# A nanobody against Stutzerimonas acyl carrier protein

The target was acyl carrier protein from Stutzerimonas: MDQAQIRHIALDALQHIAPEIDMETLRPDRLLRDEVDLDSMDWLRYIAALHQQLGVNIPEADYQLLTSIDAVVAYLHDRLQEQPRIGG

The starting nanobody, numbered sequentially and not by an antibody scheme: QWQLVESGGGLVQAGGSLRLSCTASGFPVSSQMMGWYRQTAGNEREWVAFIFVAGVTVYADSVEGRFTISRDNAKNTVYLQMNSLKPEDTAVYYCAANVYGRGYSGPSYYWGQGTPVTVSS

In silico complex, binder last:
């Protein structure tokens, strides 16, 4: 799955959680907390939607890395890479 | 085997700069999510900066605008340029590679030995 496909899924999930967001003006390189007004429940629903759609379970320790849409896409893309081989 | 070796730490005056280096062996730095963490005595390691495989970078609020993470794939090295240093930046700095399997089954971090940084007032 390439980054463009992941980006589409990530933005679609965000719009579903917060339908008031204008996707044409959302700045993907800016802090999500500055771009959208998500409460803690909305944030958890977003994480759950990404898990449901992409199969990536995001540990709580990694939530702080998800600072922008660009960061979310990069994180998910990296998590979807082939698993390192462990002991044949 | 996979190894991370940090260097570049030392003693520096407040307002000064340091560049930390993390040289990897056993894997290309371009193939893994890489970052820097720091730790003061008696506390847990604190995230500082991270660079994703595609080159997107993210920073903790406390260092945003002062620190820059980058990598040089030819030297297999990740850097942390630390400018406008403050006494509260004093810590042992650790390089990390964040390794995950397909699906979540227990992620693990590879850590370097750490390089101490002291910022005097």
């Amino acid at each position: 799955m390439d980054q463009a496909q992941i980006r589409h899924i990530a933005l679609d999930a965000l719009q579903h959680i917060a339908p008031e967001i204008d996707m044409e003006t959302l700045r993907p390189d800016r802090l999500l907390r500055d771009e959208v007004d998500l409460d803690s429940m909305d944030w958890l629903r977003y994480i759950a939607a990404l898990h449901q759609q992409l199969g990536v379970n995001i540990p709580e320790a990694d939530y702080q890395l998800l600072t922008s849409i660009d960061a979310v896409v990069a994180y998910l893309h990296d998590r979807l890479q082939e698993q390192p081989r462990i002991g044949g | 085997q996979w190894q991370l070796v940090e260097s570049g730490g030392g003693l520096v005056q407040a307002g000064g700069s340091l560049r930390l280096s993390c040289t990897a062996s056993g894997f290309p730095v371009s193939s893994q999510m890489m970052g820097w963490y720091r730790q003061t005595a008696g506390n847990e390691r604190e995230w500082v900066a991270f660079i994703f495989v595609a080159g997107v970078t993210v920073y903790a609020d406390s260092v945003e605008g002062r620190f820059t993470i980058s990598r040089d794939n030819a030297k297999n090295t990740v850097y942390l340029q630390m400018n406008s240093l403050k006494p509260e930046d004093t810590a042992v700095y650790y390089c990390a590679a964040n390794v995950y399997g397909r699906g979540y089954s227990g992620p693990s971090y590879y850590w370097g030995q750490g390089t101490p940084v002291t910022v005097s007032s």

Every structure and binding outcome here was computed, and none was measured.

## The binding loops

Round 1 tried P107L in the binder's CDR3, where proline had no consistent target contact. With this replacement, predicted affinity fell sharply. No reliable binding mode emerged, perhaps because proline's rigid ring had helped shape the loop.

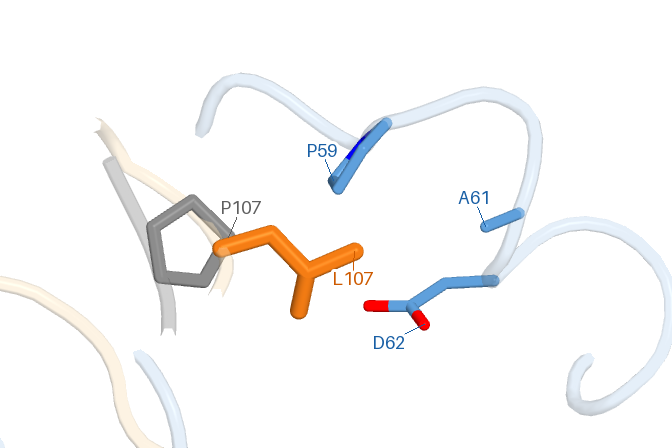
P107L near target P59, A61 and D62, with the old side chain gray, the new one orange and target residues blue. Dashes in these pictures mark polar contacts in a single prediction; a bond that most other predictions lack is treated as absent in the text.

Round 2 tried M33K in CDR1, where methionine lay against target Y75, D78 and R79. The predicted call was much weaker binding. The binder could not be placed with confidence, possibly because lysine brought a positive charge beside target R79.

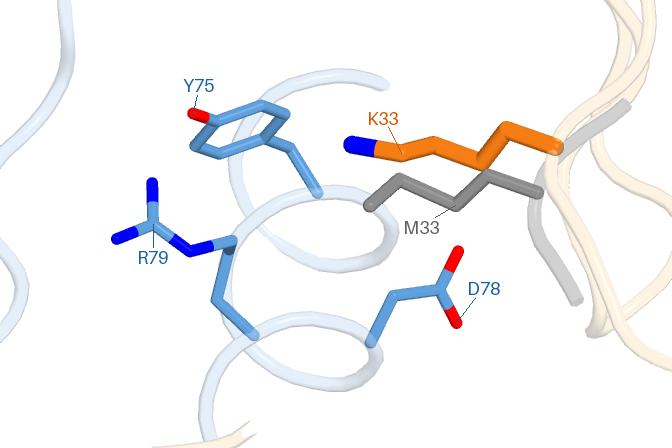
M33K with target Y75, D78 and R79.

Round 3 tested M33N, changing the same methionine on target Y75, D78 and R79. The replacement severely impaired modelled binding. Again the pose was uncertain. Since neutral asparagine also failed, the site probably favored methionine's long, nonpolar side chain.

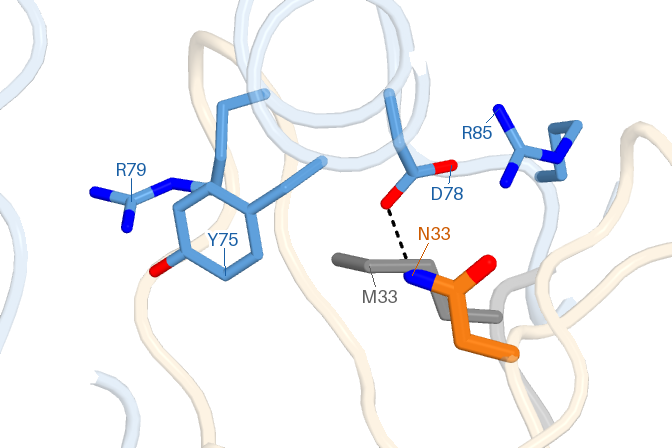
M33N with target Y75, D78, R79 and R85.

## CDR2 and the surface around target A71

Round 4 introduced V58M, where the binder's valine grazed target L65, T67 and A71. Expected affinity dropped steeply. No convincing complex formed, suggesting little room for a longer side chain.

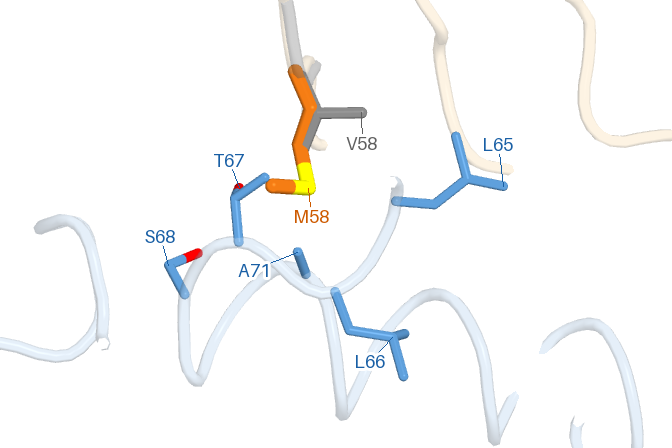
V58M overlaid on the earlier pose, with target L65, T67 and A71.

Round 5 tried F52I, replacing a binder ring that rested on target A71, A74 and Y75. The prediction was a large loss of binding. The binder found no dependable pose; branched isoleucine probably could not cover this helical surface as a flat ring did.

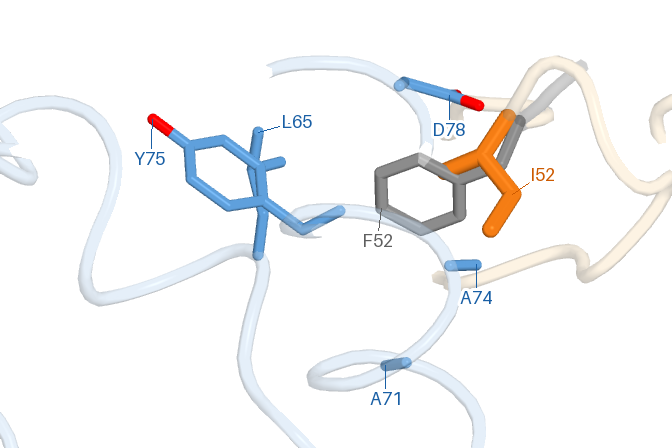
F52I overlaid on the earlier pose, with target A71, A74 and Y75.

## CDR3 beside target D62

Round 6 tested N98R, where the binder's asparagine only brushed target D62. The replacement improved predicted binding, and this variant displaced the starting design as the current lead. R98 formed a salt bridge with target D62, while binder P107 settled against target P59 and binder Y109 lost its hydrogen bond to D62. The new charge pair plausibly outweighed that loss.

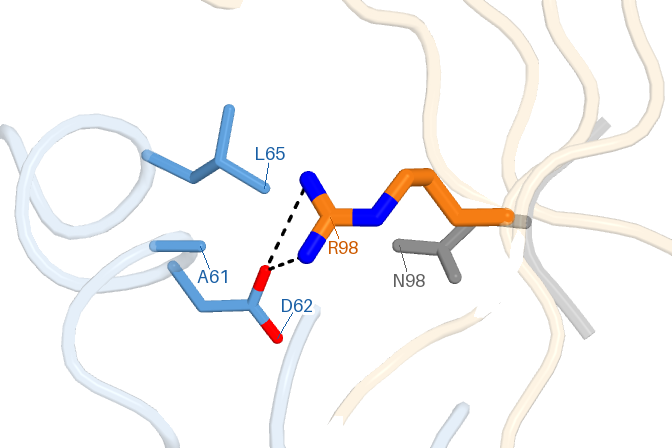
N98R with target A61, D62 and L65.

## CDR2 along the target helix

Round 7 repeated F52I in the current lead, where the ring contacted target A71, A74, Y75 and D78. Computed affinity again fell sharply. The pose was unreliable, suggesting that the added salt bridge could not substitute for aromatic packing.

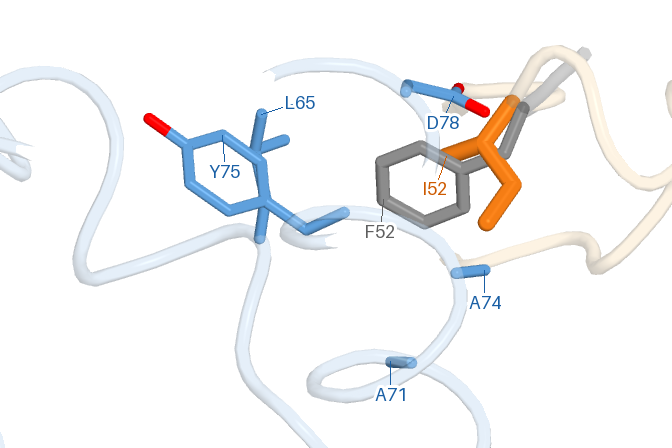
F52I overlaid on the earlier pose, with target A71, A74, Y75 and D78.

Round 8 tried V56T at a binder valine touching target A74. The predicted call was essentially unchanged binding, and valine was kept. Threonine made the same contact, probably because the two side chains have nearly the same shape.

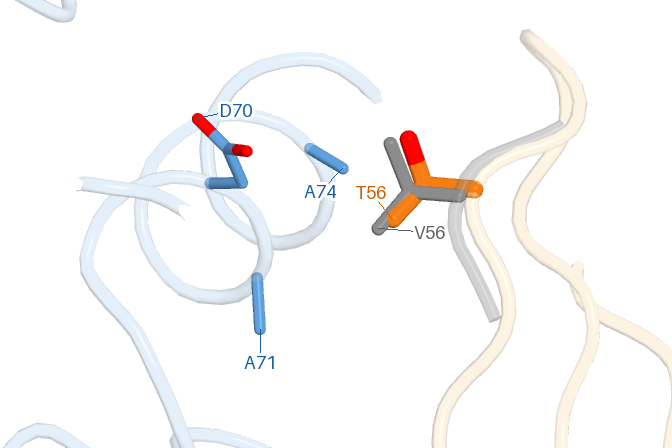
V56T with target D70, A71 and A74.

Round 9 introduced V58L, at the valine lightly touching target L65, T67 and A71. Leucine greatly impaired modelled binding. Like methionine, it left the binder without a clear placement, so the limit here appeared to be size or shape.

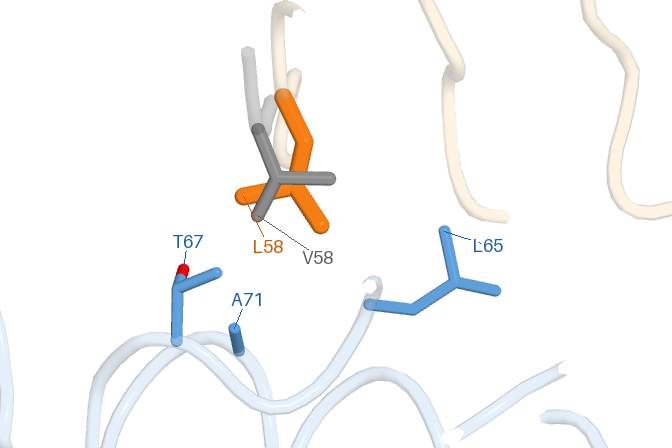
V58L with target L65, T67 and A71.

Round 10 tested V53Y, where the binder's valine lay against target D78 and hydrogen-bonded to it through the backbone. With tyrosine, expected affinity fell. Both interactions survived, Y53 also reached target Q81, and binder V58 closed onto target L65. These added contacts did not explain the decline.

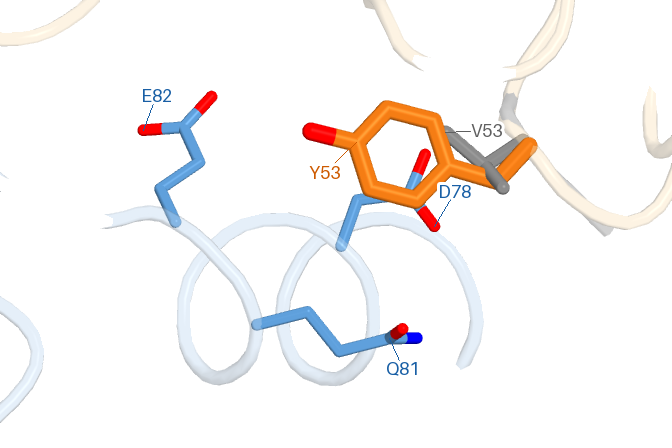
V53Y with target D78, Q81 and E82.

## The edges of CDR1 and CDR3

Round 11 tried Q32R at a CDR1 glutamine with no lasting target contact. The prediction was stronger binding, so Q32R joined N98R in the current lead. R32 made no stable contact either. Binder Y100 lost its hydrogen bond to target D62 and its packing on target R79, while binder R98 came near the similarly charged R79. These shifts did not account for the gain, although longer-range attraction to the acidic target may have contributed.

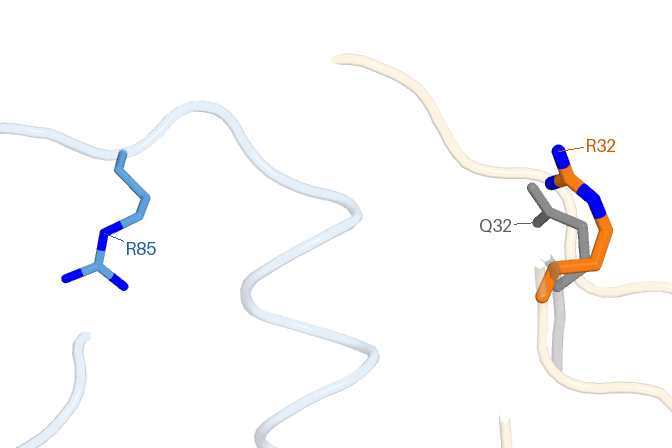
Q32R with target R85.

Round 12 introduced S105Y at a CDR3 serine that also lacked a regular partner on the target. The replacement improved computed binding and was carried forward. Tyrosine gained no persistent contact, leaving the benefit unexplained; an effect on loop conformation was one possibility.

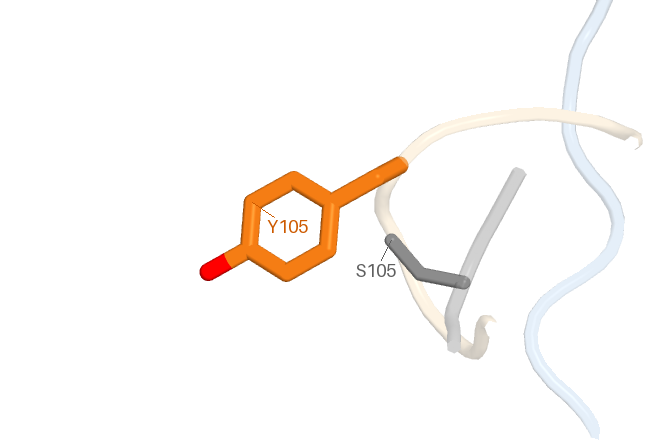
S105Y with the old binder overlaid on the new pose and no target residue close enough to draw.

## CDR3 among the target's charged residues

Round 13 tested R98W, replacing the binder arginine that paired with target D62 and sat near target R79. Predicted affinity fell steeply. Tryptophan packed against R79, but the salt bridge disappeared, as did a contact between binder Y100 and target E82. Binder Y109 regained its hydrogen bond to target D62 and binder V58 met target L65, apparently without making up for the lost charge pair.

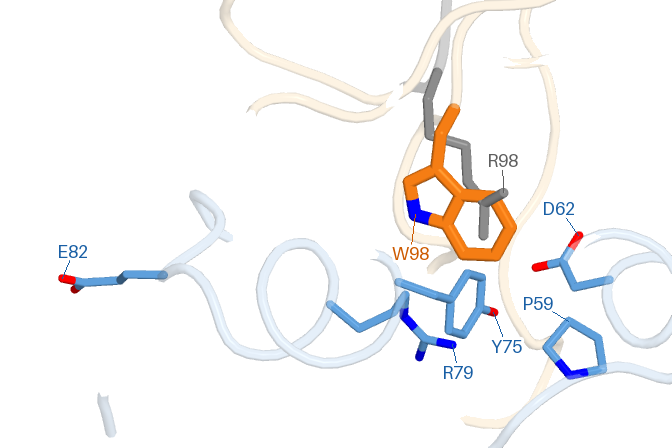
R98W with target D62, Y75, R79 and E82.

Round 14 tried R98F at the same partner of target D62. The predicted call was greatly reduced binding. Phenylalanine lay against target R79 and E82, and binder R32 formed a salt bridge with E82. Both aromatic replacements had given up the pairing with D62, the likely shared cause.

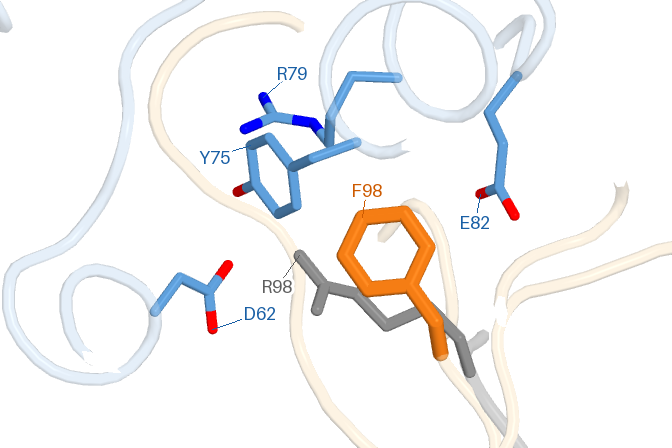
R98F with target D62, Y75, R79 and E82.

Round 15 introduced P107E, where the binder's proline now rested on target P59. The replacement impaired modelled binding. Glutamate only skimmed P59. Together with the leucine result, this suggested a role for proline's constrained backbone, with lost packing perhaps adding to the cost.

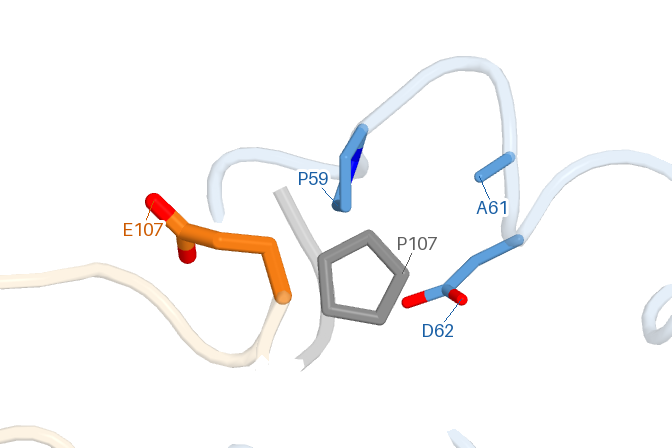
P107E with target P59, A61 and D62.

Round 16 tested Y100K, replacing a binder ring that leaned on target E82. Expected affinity dropped sharply. Lysine made only glancing contact with target E82 and P84, although binder Y109 recovered its hydrogen bond to target D62. No salt bridge to E82 appeared, so the ring's packing was probably lost for little return.

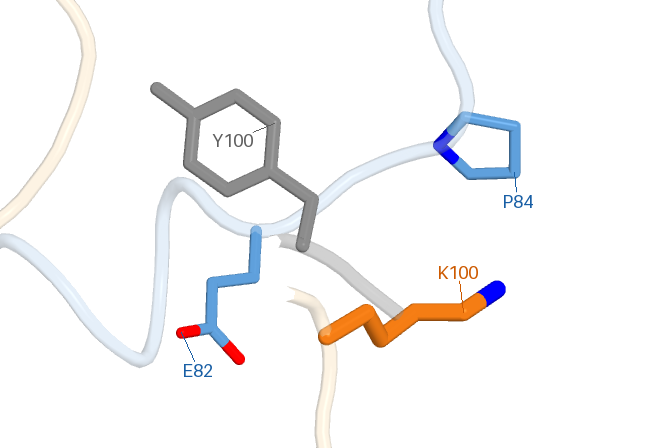
Y100K with target E82 and P84.

Round 17 tried R98K, exchanging the arginine paired with target D62 for another positive residue. The prediction was weaker binding, though the loss was smaller than with the aromatics. Lysine kept the salt bridge and avoided the close approach to target R79. Binder R32 paired with target E82, and binder Y100 packed against and hydrogen-bonded to target D62. The contacts did not explain the decline; arginine's longer reach and broad charged group may simply have fitted better.

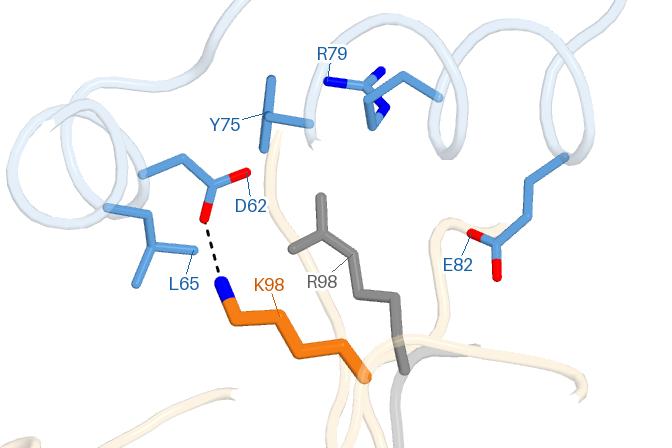
R98K with target D62, R79 and E82.

## CDR2 beside target A74

Round 18 introduced V56F at the binder valine resting on target A74. The replacement severely impaired predicted binding. Phenylalanine spread across target D70, A71 and A74, while binder F52 exchanged its contact with target A71 for one with target L65. Since threonine had been tolerated, the extra bulk probably disturbed the neighboring packing.

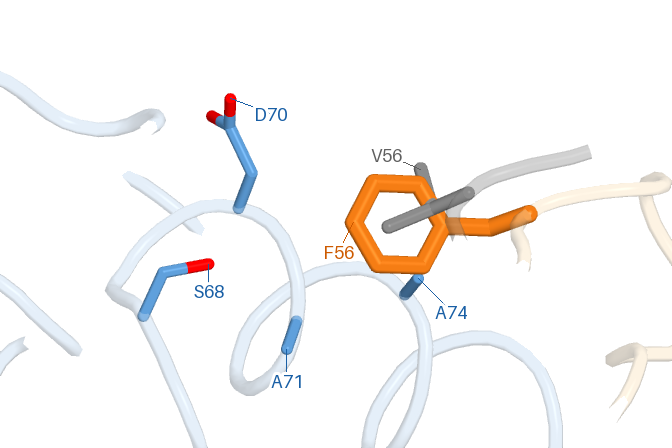
V56F with target S68, D70, A71 and A74.

## The interface as a whole

The best design carried Q32R + N98R + S105Y and was predicted to bind far better than the starting nanobody.

Its sequence: QWQLVESGGGLVQAGGSLRLSCTASGFPVSSRMMGWYRQTAGNEREWVAFIFVAGVTVYADSVEGRFTISRDNAKNTVYLQMNSLKPEDTAVYYCAARVYGRGYYGPSYYWGQGTPVTVSS

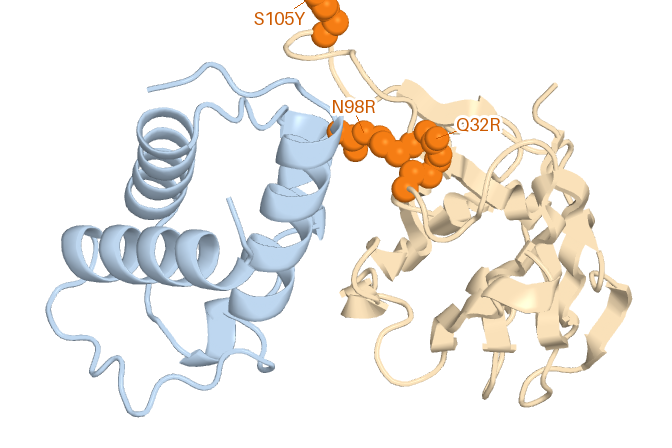
The final complex, with the target pale blue, the binder pale orange and the side chains of Q32R + N98R + S105Y as orange spheres.

The predictions favored a binder that covered the target helix from A71 to R79 with closely fitting nonpolar side chains: methionine at binder position 33, an aromatic ring at 52, and compact residues at 53, 56 and 58. Valine suited all three compact sites, and threonine served about equally at 56. In the binder, W47 and F50 against target L65, and D61 paired with target R33, also contributed contacts but were never varied.

In CDR3, the predictions favored arginine at 98 to pair with target D62, tyrosine at 100 against target E82, and proline at 107 against target P59. Binder R32 and Y105 helped for reasons the contacts left open. The changes to avoid were polar replacements at 33, larger side chains at the CDR2 valines, loss of the rings at 52, 100 or 107, and aromatics at 98. Extra contacts alone were a poor guide to predicted affinity, since several replacements touched more of the target and still fared worse.